# Replacements in a minibinder against a Deefgea GPW/gp25 family protein

This site on a GPW/gp25 family protein from Deefgea poses a mixed chemical problem. Its helices present aromatic and aliphatic side chains among acidic ones, and a nearby strand adds polar and charged groups. A binder has to cover the nonpolar surface while leaving each charge access to water or a suitable partner.

Target sequence: MDVTEIQSSEWSMALGQFDRVVEAFADVDQCLRIIIRTPKGSDPHRPLFGCDIWQHLDKPINQVRPLVIRELIDALSMWEPRIMLLRIEVEAADLHWLNFKIVWQPAAGGEPRQTEVFYRE

Starting minibinder, 90 residues: SRREEVEMFLKALREQIKKAKNKEKEPKEVLRDLIKVAREKMDDKGARKELVRSLERLLKEFEKSNFDRSDLIFELRELIKVLEKNFINN

Predicted structure:
């Protein structure tokens, strides 16, 4: 095995770790987005699955923020057990848009990660 | 040297992250430009092959998933951490 083959193996191992992290994060990230964007009752097999943040969107942002944060904590804690929620931030992004920043870490341990969701009213 | 090549690619990563943050480039364009840098500027055959592979997988995840701009920035920062840990700060 020459030096080039040894160096290629080191790159493959390092980037293989990155690739697996990307895939796992993408799966969790997608699940969080599905939970957030699915109205409760939409899945007849799981009528409590999802969130009802849509019902708060006609209110001023200072009234919406605490209601949405509560709804997100409840829904994500119930339906995504692979994570531990650390923080949720809700801000108005533009007219008719909310920005959710969800800071979480793997329940099995690991570094904090962030999922950012733009939600259209 | 390997260190010099890694540091050059890290510089490219940081520049593209800045352009993504400032909304100067779309996420897919950022990834395509990084793939181009890996193909054209990395002399190490293993580095070129594996970086291109990983960046193409990230691009595919971006197209398949509902990844957004902040997801791209996060994953590129993770790539910086992996490269620094394995090739700079070992």
């Amino acid at each position: 095995m020459d030096v080039t083959e040894i160096q290629s193996s080191e790159w493959s191992m390092a980037l293989g770790q990155f690739d697996r992290v990307v895939e796992a994060f993408a799966d969790v990230d997608q699940c969080l987005r599905i939970i957030i964007r699915t109205p409760k009752g939409s899945d007849p097999h799981r009528p409590l699955f999802g969130c009802d943040i849509w019902q708060h969107l006609d209110k001023p942002i200072n009234q919406v923020r605490p209601l949405v944060i509560r709804e997100l904590i409840d829904a994500l804690s119930m339906w995504e057990p692979r994570i531990m929620l650390l923080r949720i931030e809700v801000e108005a992004a533009d007219l008719h848009w909310l920005n959710f920043k969800i800071v979480w870490q793997p329940a099995a341990g690991g570094e904090p990660r962030q999922t950012e969701v733009f939600y259209r009213e | 040297s390997r260190r010099e090549e890694v540091e050059m690619f890290l510089k490219a990563l940081r520049e593209q992250i800045k352009k993504a943050k400032n909304k100067e480039k779309e996420p897919k364009e950022v990834l395509r430009d990084l793939i181009k840098v890996a193909r054209e500027k990395m002399d190490d055959k293993g580095a070129r092959k594996e970086l291109v592979r990983s960046l193409e997988r990230l691009l595919k995840e971006f197209e398949k998933s509902n990844f957004d701009r902040s997801d791209l920035i996060f994953e590129l920062r993770e790539l910086i951490k992996v490269l620094e840990k394995n090739f700079i700060n070992n």

Binder helices 3 and 4 initially lie against target W11, A14, L15, F18, V22 and F25, with salt bridges around them. All structures and outcomes here are model-based predictions, and none has been tested experimentally. Each round modifies the parent, the best design so far, and its replacements are carried forward only if predicted binding improves.

## Round 1: R2E+D68L+F87Y

Binder R2 and D68 form salt bridges with target E10 and R33, respectively, and binder F87 rests against target E10, W11 and A14. The binder with R2E+D68L+F87Y is predicted to underperform the parent. No reliable pose emerges. Removing both charge pairs may contribute, although the three effects cannot be separated.

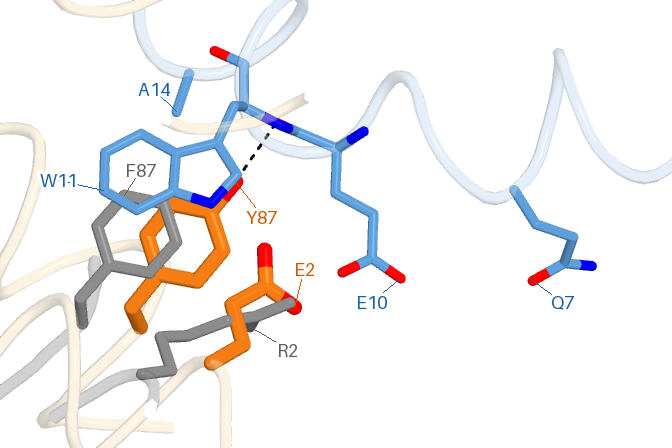
F87Y and R2E near target E10, W11 and A14, with old side chains gray, new ones orange and target residues blue. Throughout, dashed lines are the polar contacts of just the one model drawn; the text follows the consensus of the predictions, so the two can differ.

## Round 2: L79F

Binder L79, in helix 4, contacts target F18. The L79F replacement compromises predicted affinity. The variant's placement is uncertain, but a rigid ring may be too bulky for the space that leucine fills.

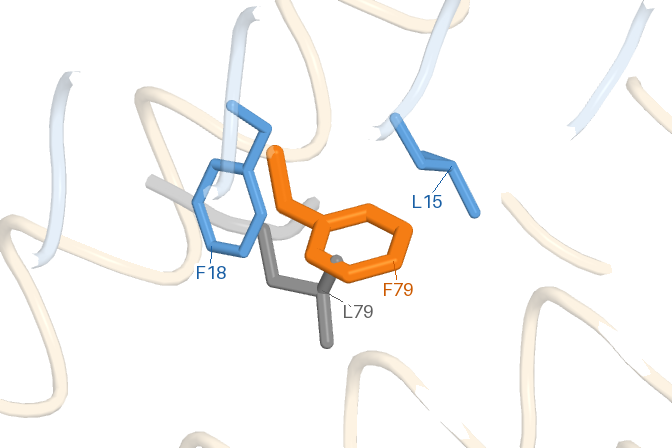
L79F beside target L15 and F18.

## Round 3: S70T

Binder S70, in helix 4, grazes target E116. As for S70T, the binder ends up binding better in the model, and this variant becomes the parent. Binder T70 lightly brushes target Q114, a contact too slight to explain the gain.

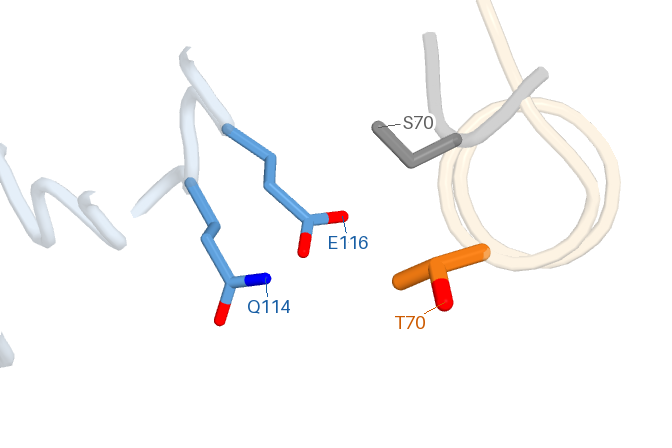
S70T with target Q114 and E116.

## Round 4: E50R+L83E+F87Y

Binder E50, L83 and F87 all touch target W11, with E50 also reaching target S12 and F87 target A14. When introduced into this binder, E50R+L83E+F87Y severely impairs predicted binding. The complex is not confidently modelled. One plausible cost is the carboxylate at binder position 83, which would have to shed water to sit against the tryptophan.

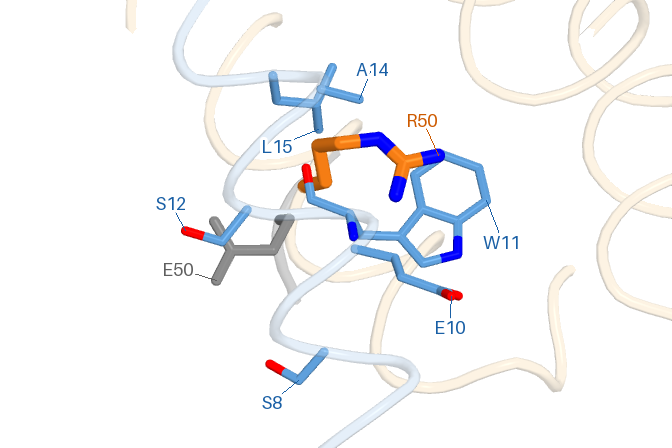
E50R near target W11, S12 and L15.

## Round 5: A47F+L83D

Binder A47 and L83 meet target W11 from helices 3 and 4. The binder with A47F+L83D is predicted to underperform the parent by a wide margin. Without a dependable pose, crowding by phenylalanine and burial of aspartate both remain possible causes.

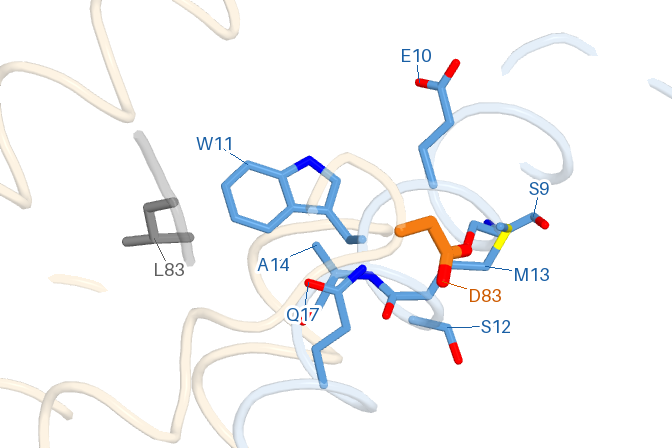
L83D near target E10, W11 and A14.

## Round 6: L51A

Binder L51, in helix 3, lies against target W11 and L15. The L51A replacement compromises computed affinity. The new contacts are uncertain, but alanine probably leaves a gap where leucine covers nonpolar surface.

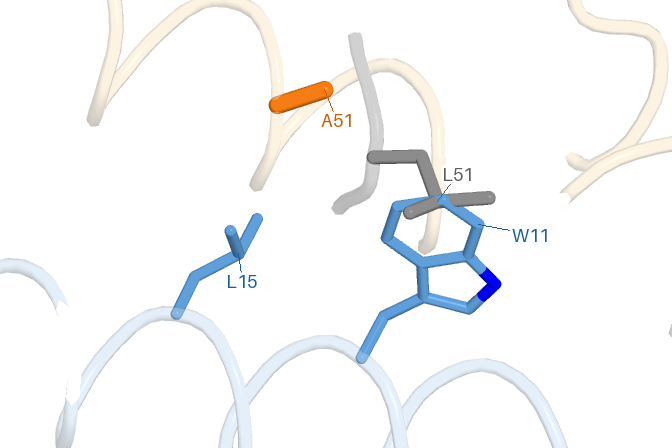
L51A beside target W11 and L15.

## Round 7: D44Y+D68H

In the binder's loops, D44 skims target Q7 and W11, and D68 now sits near the like charge of target E116. With D44Y+D68H, the binder is predicted to bind about as well as before, so neither is kept. Binder H68 touches and hydrogen-bonds to target E116, while binder Y44 only grazes target W11. The apparently better pairing may be worth little at the interface edge, where water competes.

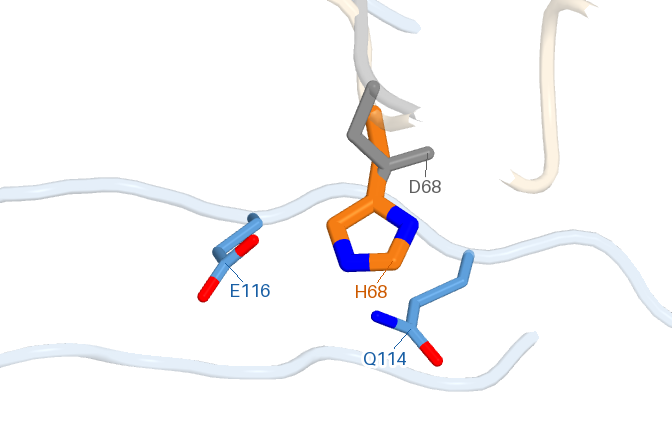
D68H with target Q114 and E116.

## Round 8: D44H+F67M+L79Q

Binder D44 brushes target Q7 and W11, binder F67 covers target F25 and A26, and binder L79 meets target F18. Introducing D44H+F67M+L79Q greatly impairs modelled binding. No trustworthy pose results. A polar amide may suit the target's phenyl ring poorly, which with round 2 suggests that both shape and polarity matter at binder position 79.

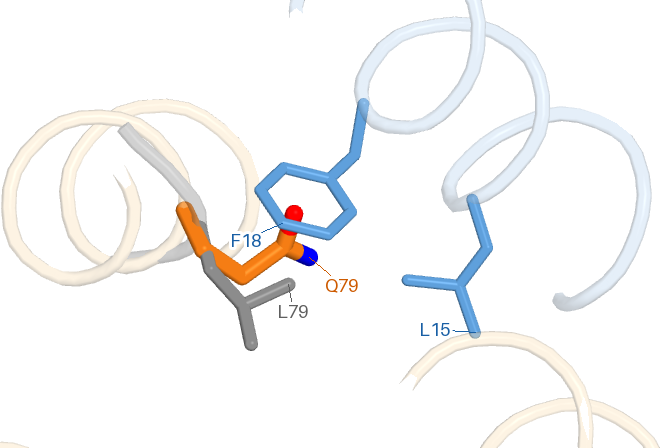
L79Q beside target L15 and F18.

## Round 9: E50F+R53H+E78D

Binder E50 contacts target W11 and S12, and binder R53 forms a salt bridge with target D19. Binder E78 lies on target F18 and V21, near target E111. The binder with E50F+R53H+E78D falls far below the parent in predicted binding. Its position is unresolved, but mostly neutral histidine probably weakens the bridge, and aspartate offers less packing surface than glutamate.

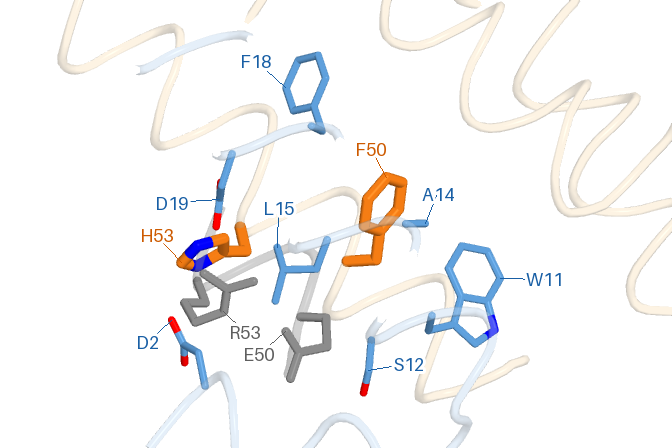
E50F and R53H near target W11, S12 and D19.

## Round 10: E75F+F87M

In helix 4, binder E75 touches target V22, and binder F87 touches target W11 and A14. The E75F+F87M pair boosts predicted affinity and is carried forward. Binder F75 spreads over target F18, V21, V22 and F25, whereas binder M87 has no lasting contact. Elsewhere, binder D71 gains a salt bridge to target R113, and binder R2 loses its bridge to target E10. Exchanging a charge for a ring on this hydrophobic patch is the likeliest benefit, though it is not tested alone.

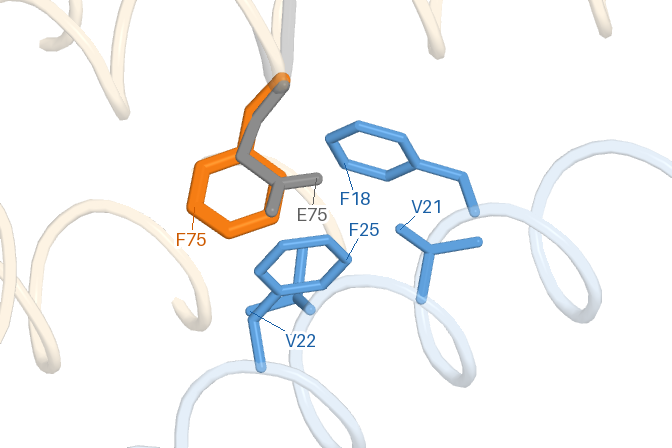
E75F among target F18, V21, V22 and F25.

## Round 11: L51A+S54K+L79F

Binder L51 contacts target W11 and L15. Binder S54 and L79 both meet target F18, and the serine hydrogen-bonds to target D19. As for L51A+S54K+L79F, the binder ends up binding far worse in the model. No reliable pose is found. Two of these replacements are already unfavorable alone, so the lysine's share is unknown.

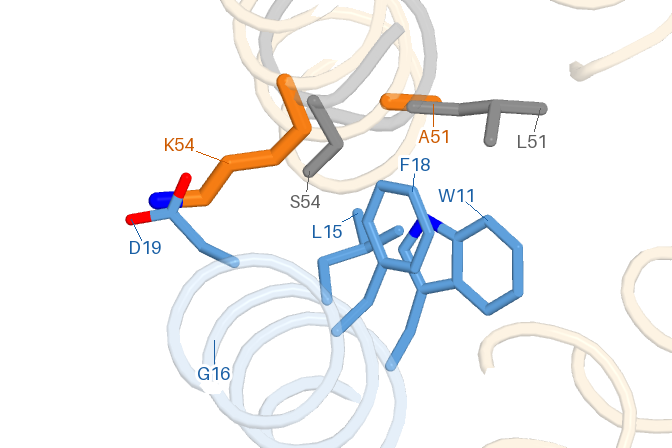
S54K and L51A near target W11, L15, F18 and D19.

## Round 12: V82A

Binder V82, in helix 4, sits against target A14 and Q17. When introduced into this binder, V82A has essentially no effect on predicted binding, and valine stays. Binder A82 still reaches target A14, suggesting that a small side chain suffices here.

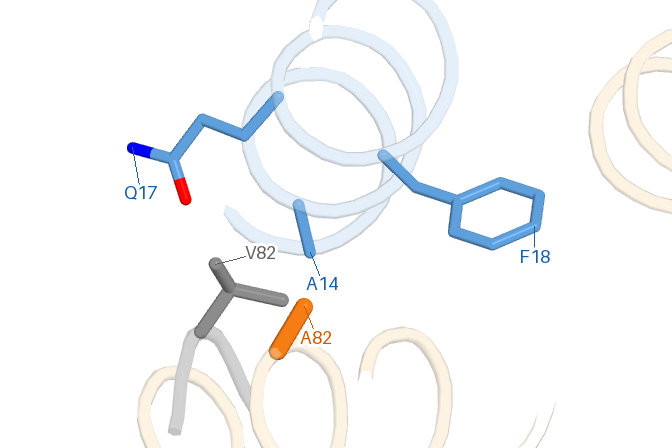
V82A with target A14, Q17 and F18.

## Round 13: E50W+L58Y

In helix 3, binder E50 touches target W11 and hydrogen-bonds to target S12, while binder L58 contacts target F18 and V22. The binder with E50W+L58Y is predicted to underperform the parent greatly. Both rings retain those neighbours, and binder W50 adds hydrogen bonds to target S8. However, the bond to target S12 disappears, as does one from the binder's A47 backbone to target W11. The bulk may disturb how the helix sits, but the contacts do not explain so large a loss.

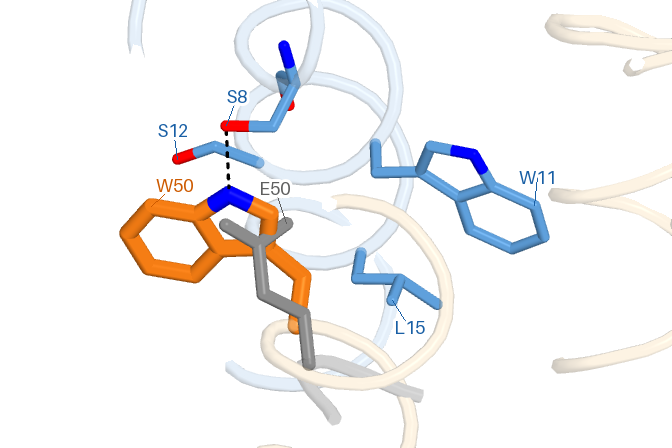
E50W near target S8, W11 and S12.

## Round 14: D71K+F75H+M87F

Binder D71 pairs with target R113, binder F75 covers target F18, V21, V22 and F25, and binder M87 lacks a steady partner. The D71K+F75H+M87F combination boosts computed affinity and gives the next parent. Binder K71 lies on target F25 and forms a salt bridge with target D29, while binder H75 keeps most of the former ring's contacts. The restored binder F87 meets target E10, W11 and A14, and binder R2 regains its bridge. Better packing at both ends of helix 4 may underlie the joint gain.

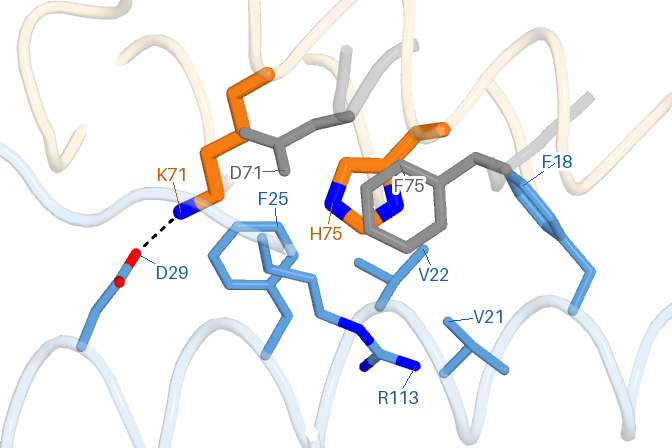
F75H and D71K near target F18, V22, F25, D29 and R113.

## Round 15: R2F

Binder R2, in helix 1, forms a salt bridge with target E10. With R2F, the binder is expected to bind about as well as before, and arginine remains. Binder F2 leans on target W11, so nonpolar contact may offset the lost charge pair.

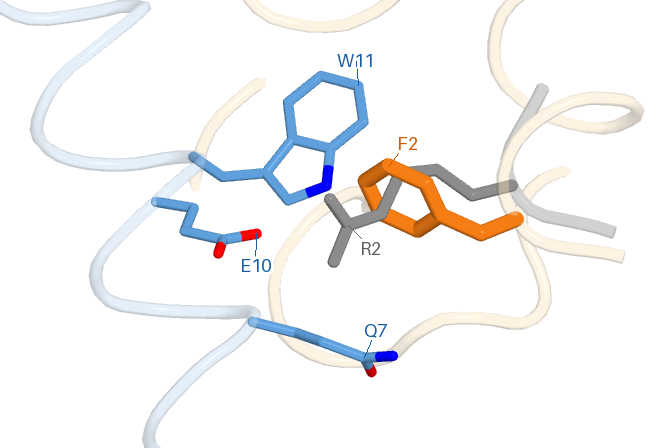
R2F with target Q7, E10 and W11.

## Round 16: R2F+A47E

Binder R2 pairs with target E10, and binder A47 abuts target W11. Introducing R2F+A47E sharply impairs predicted binding. The model cannot place this variant confidently. Because R2F alone is neutral, A47E is the likely cause, presumably forcing a larger, charged group against the tryptophan.

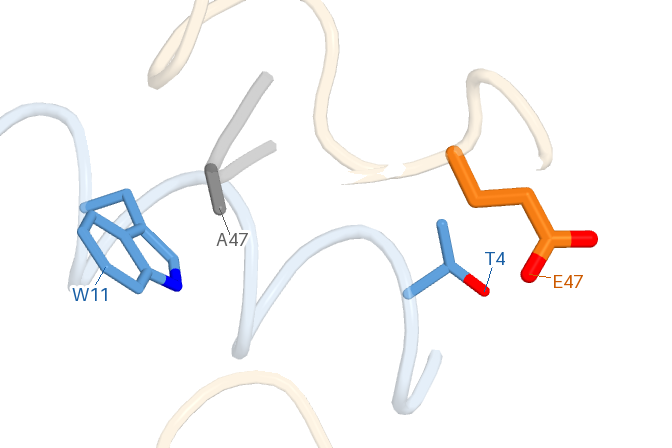
A47E near target T4 and W11.

## Round 17: R2F+A47E+H75F

Binder R2 and A47 again start at target E10 and W11, while binder H75 touches target F18, V22 and F25. The binder with R2F+A47E+H75F is predicted to trail the parent by far. It adopts a different pose, with binder F75 on target W11, binder E47 grazing target P112, R113 and Q114, and binder F2 without a stable contact. This shift fits the inference that the original pose cannot accommodate glutamate at position 47.

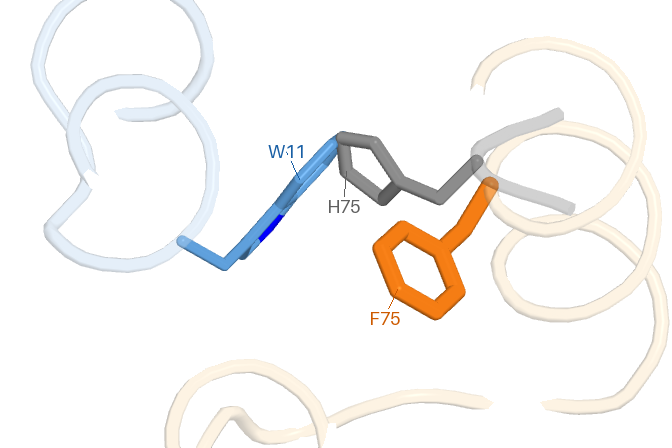
H75F with target W11.

## Round 18: D44L+K71M

Binder D44 skims target Q7 and W11, and binder K71 contacts target F25 and pairs with target D29. The D44L+K71M pair boosts predicted affinity and is retained. Binder M71 lies against target F25, R113 and Q114, and binder D68 and T70 also engage that glutamine. Binder L44 makes no persistent contact. Uncharged methionine may fit beside the target's ring and arginine better than lysine does, although an indirect contribution from D44L is possible.

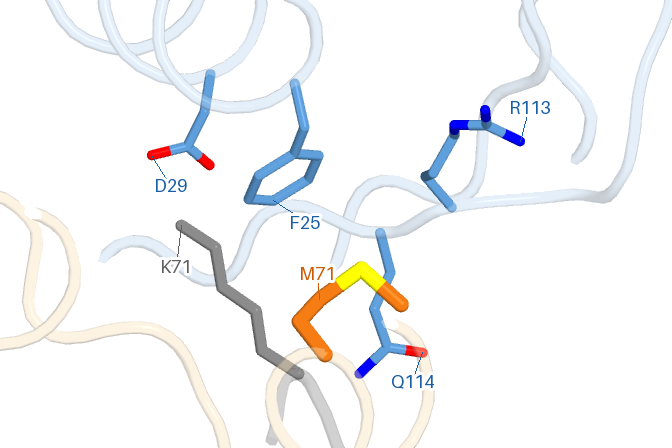
K71M among target F25, D29, R113 and Q114.

## Round 19: E50V+L58Q+H75F

Binder E50 touches target W11 and S12, binder L58 target V22, and binder H75 target V22 and F25. As for E50V+L58Q+H75F, the binder ends up binding far worse in the model. Binder V50 contacts target S8, W11 and S12, binder Q58 hydrogen-bonds to target D19, and binder F75 meets target F18 and V22. Losing the glutamate or the leucine's nonpolar contact may be responsible, since phenylalanine at position 75 is tolerated in round 10.

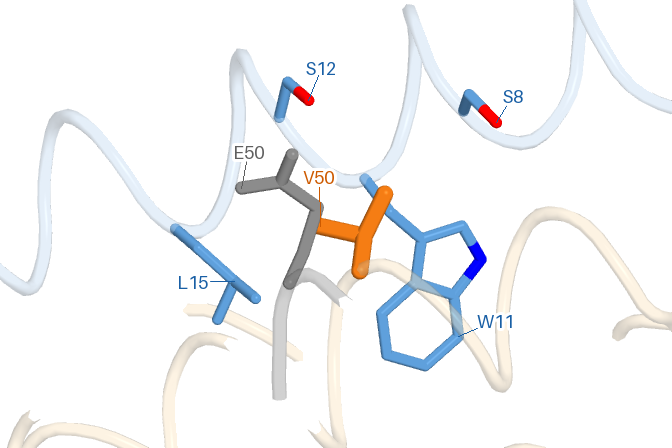
E50V near target S8, W11 and S12.

## The resulting design and the target's preferences

The best design comes from round 18 and differs from the start by D44L+S70T+D71M+E75H. Its predicted binding is far better, and its interface is modelled with confidence.

Final sequence: SRREEVEMFLKALREQIKKAKNKEKEPKEVLRDLIKVAREKMDLKGARKELVRSLERLLKEFEKSNFDRTMLIFHLRELIKVLEKNFINN

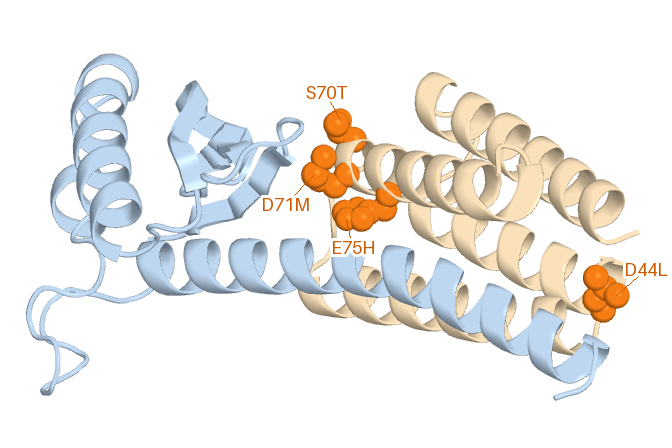
The whole final complex, with the target pale blue, the binder pale orange and side chains that differ from the start as orange spheres.

The predictions favor a closely fitted nonpolar face on binder helices 3 and 4. Around target W11, A14 and L15, this means a small alanine at binder position 47, leucines at 51 and 83, and probably phenylalanine at 87, while valine or alanine serves at 82. Over target F18, V22 and F25, the favored binders carry leucines at 58 and 79 and a ring at 75. Toward the target's strand, they carry threonine at 70 and methionine at 71. Of these preferences, only those at 51, 70, 79 and 82 rest on single replacements.

Polar contacts border this face, with binder S54 and R57 at target D19 and binder K81 at target E111, while the salt bridge from binder R2 appears replaceable. Binder E50 seems worth keeping, since every variant that changes it is predicted to bind far worse, though each has other replacements too. The predictions argue against acidic side chains at binder positions 47 and 83, shortening L51, and making L58 or L79 bulkier or more polar.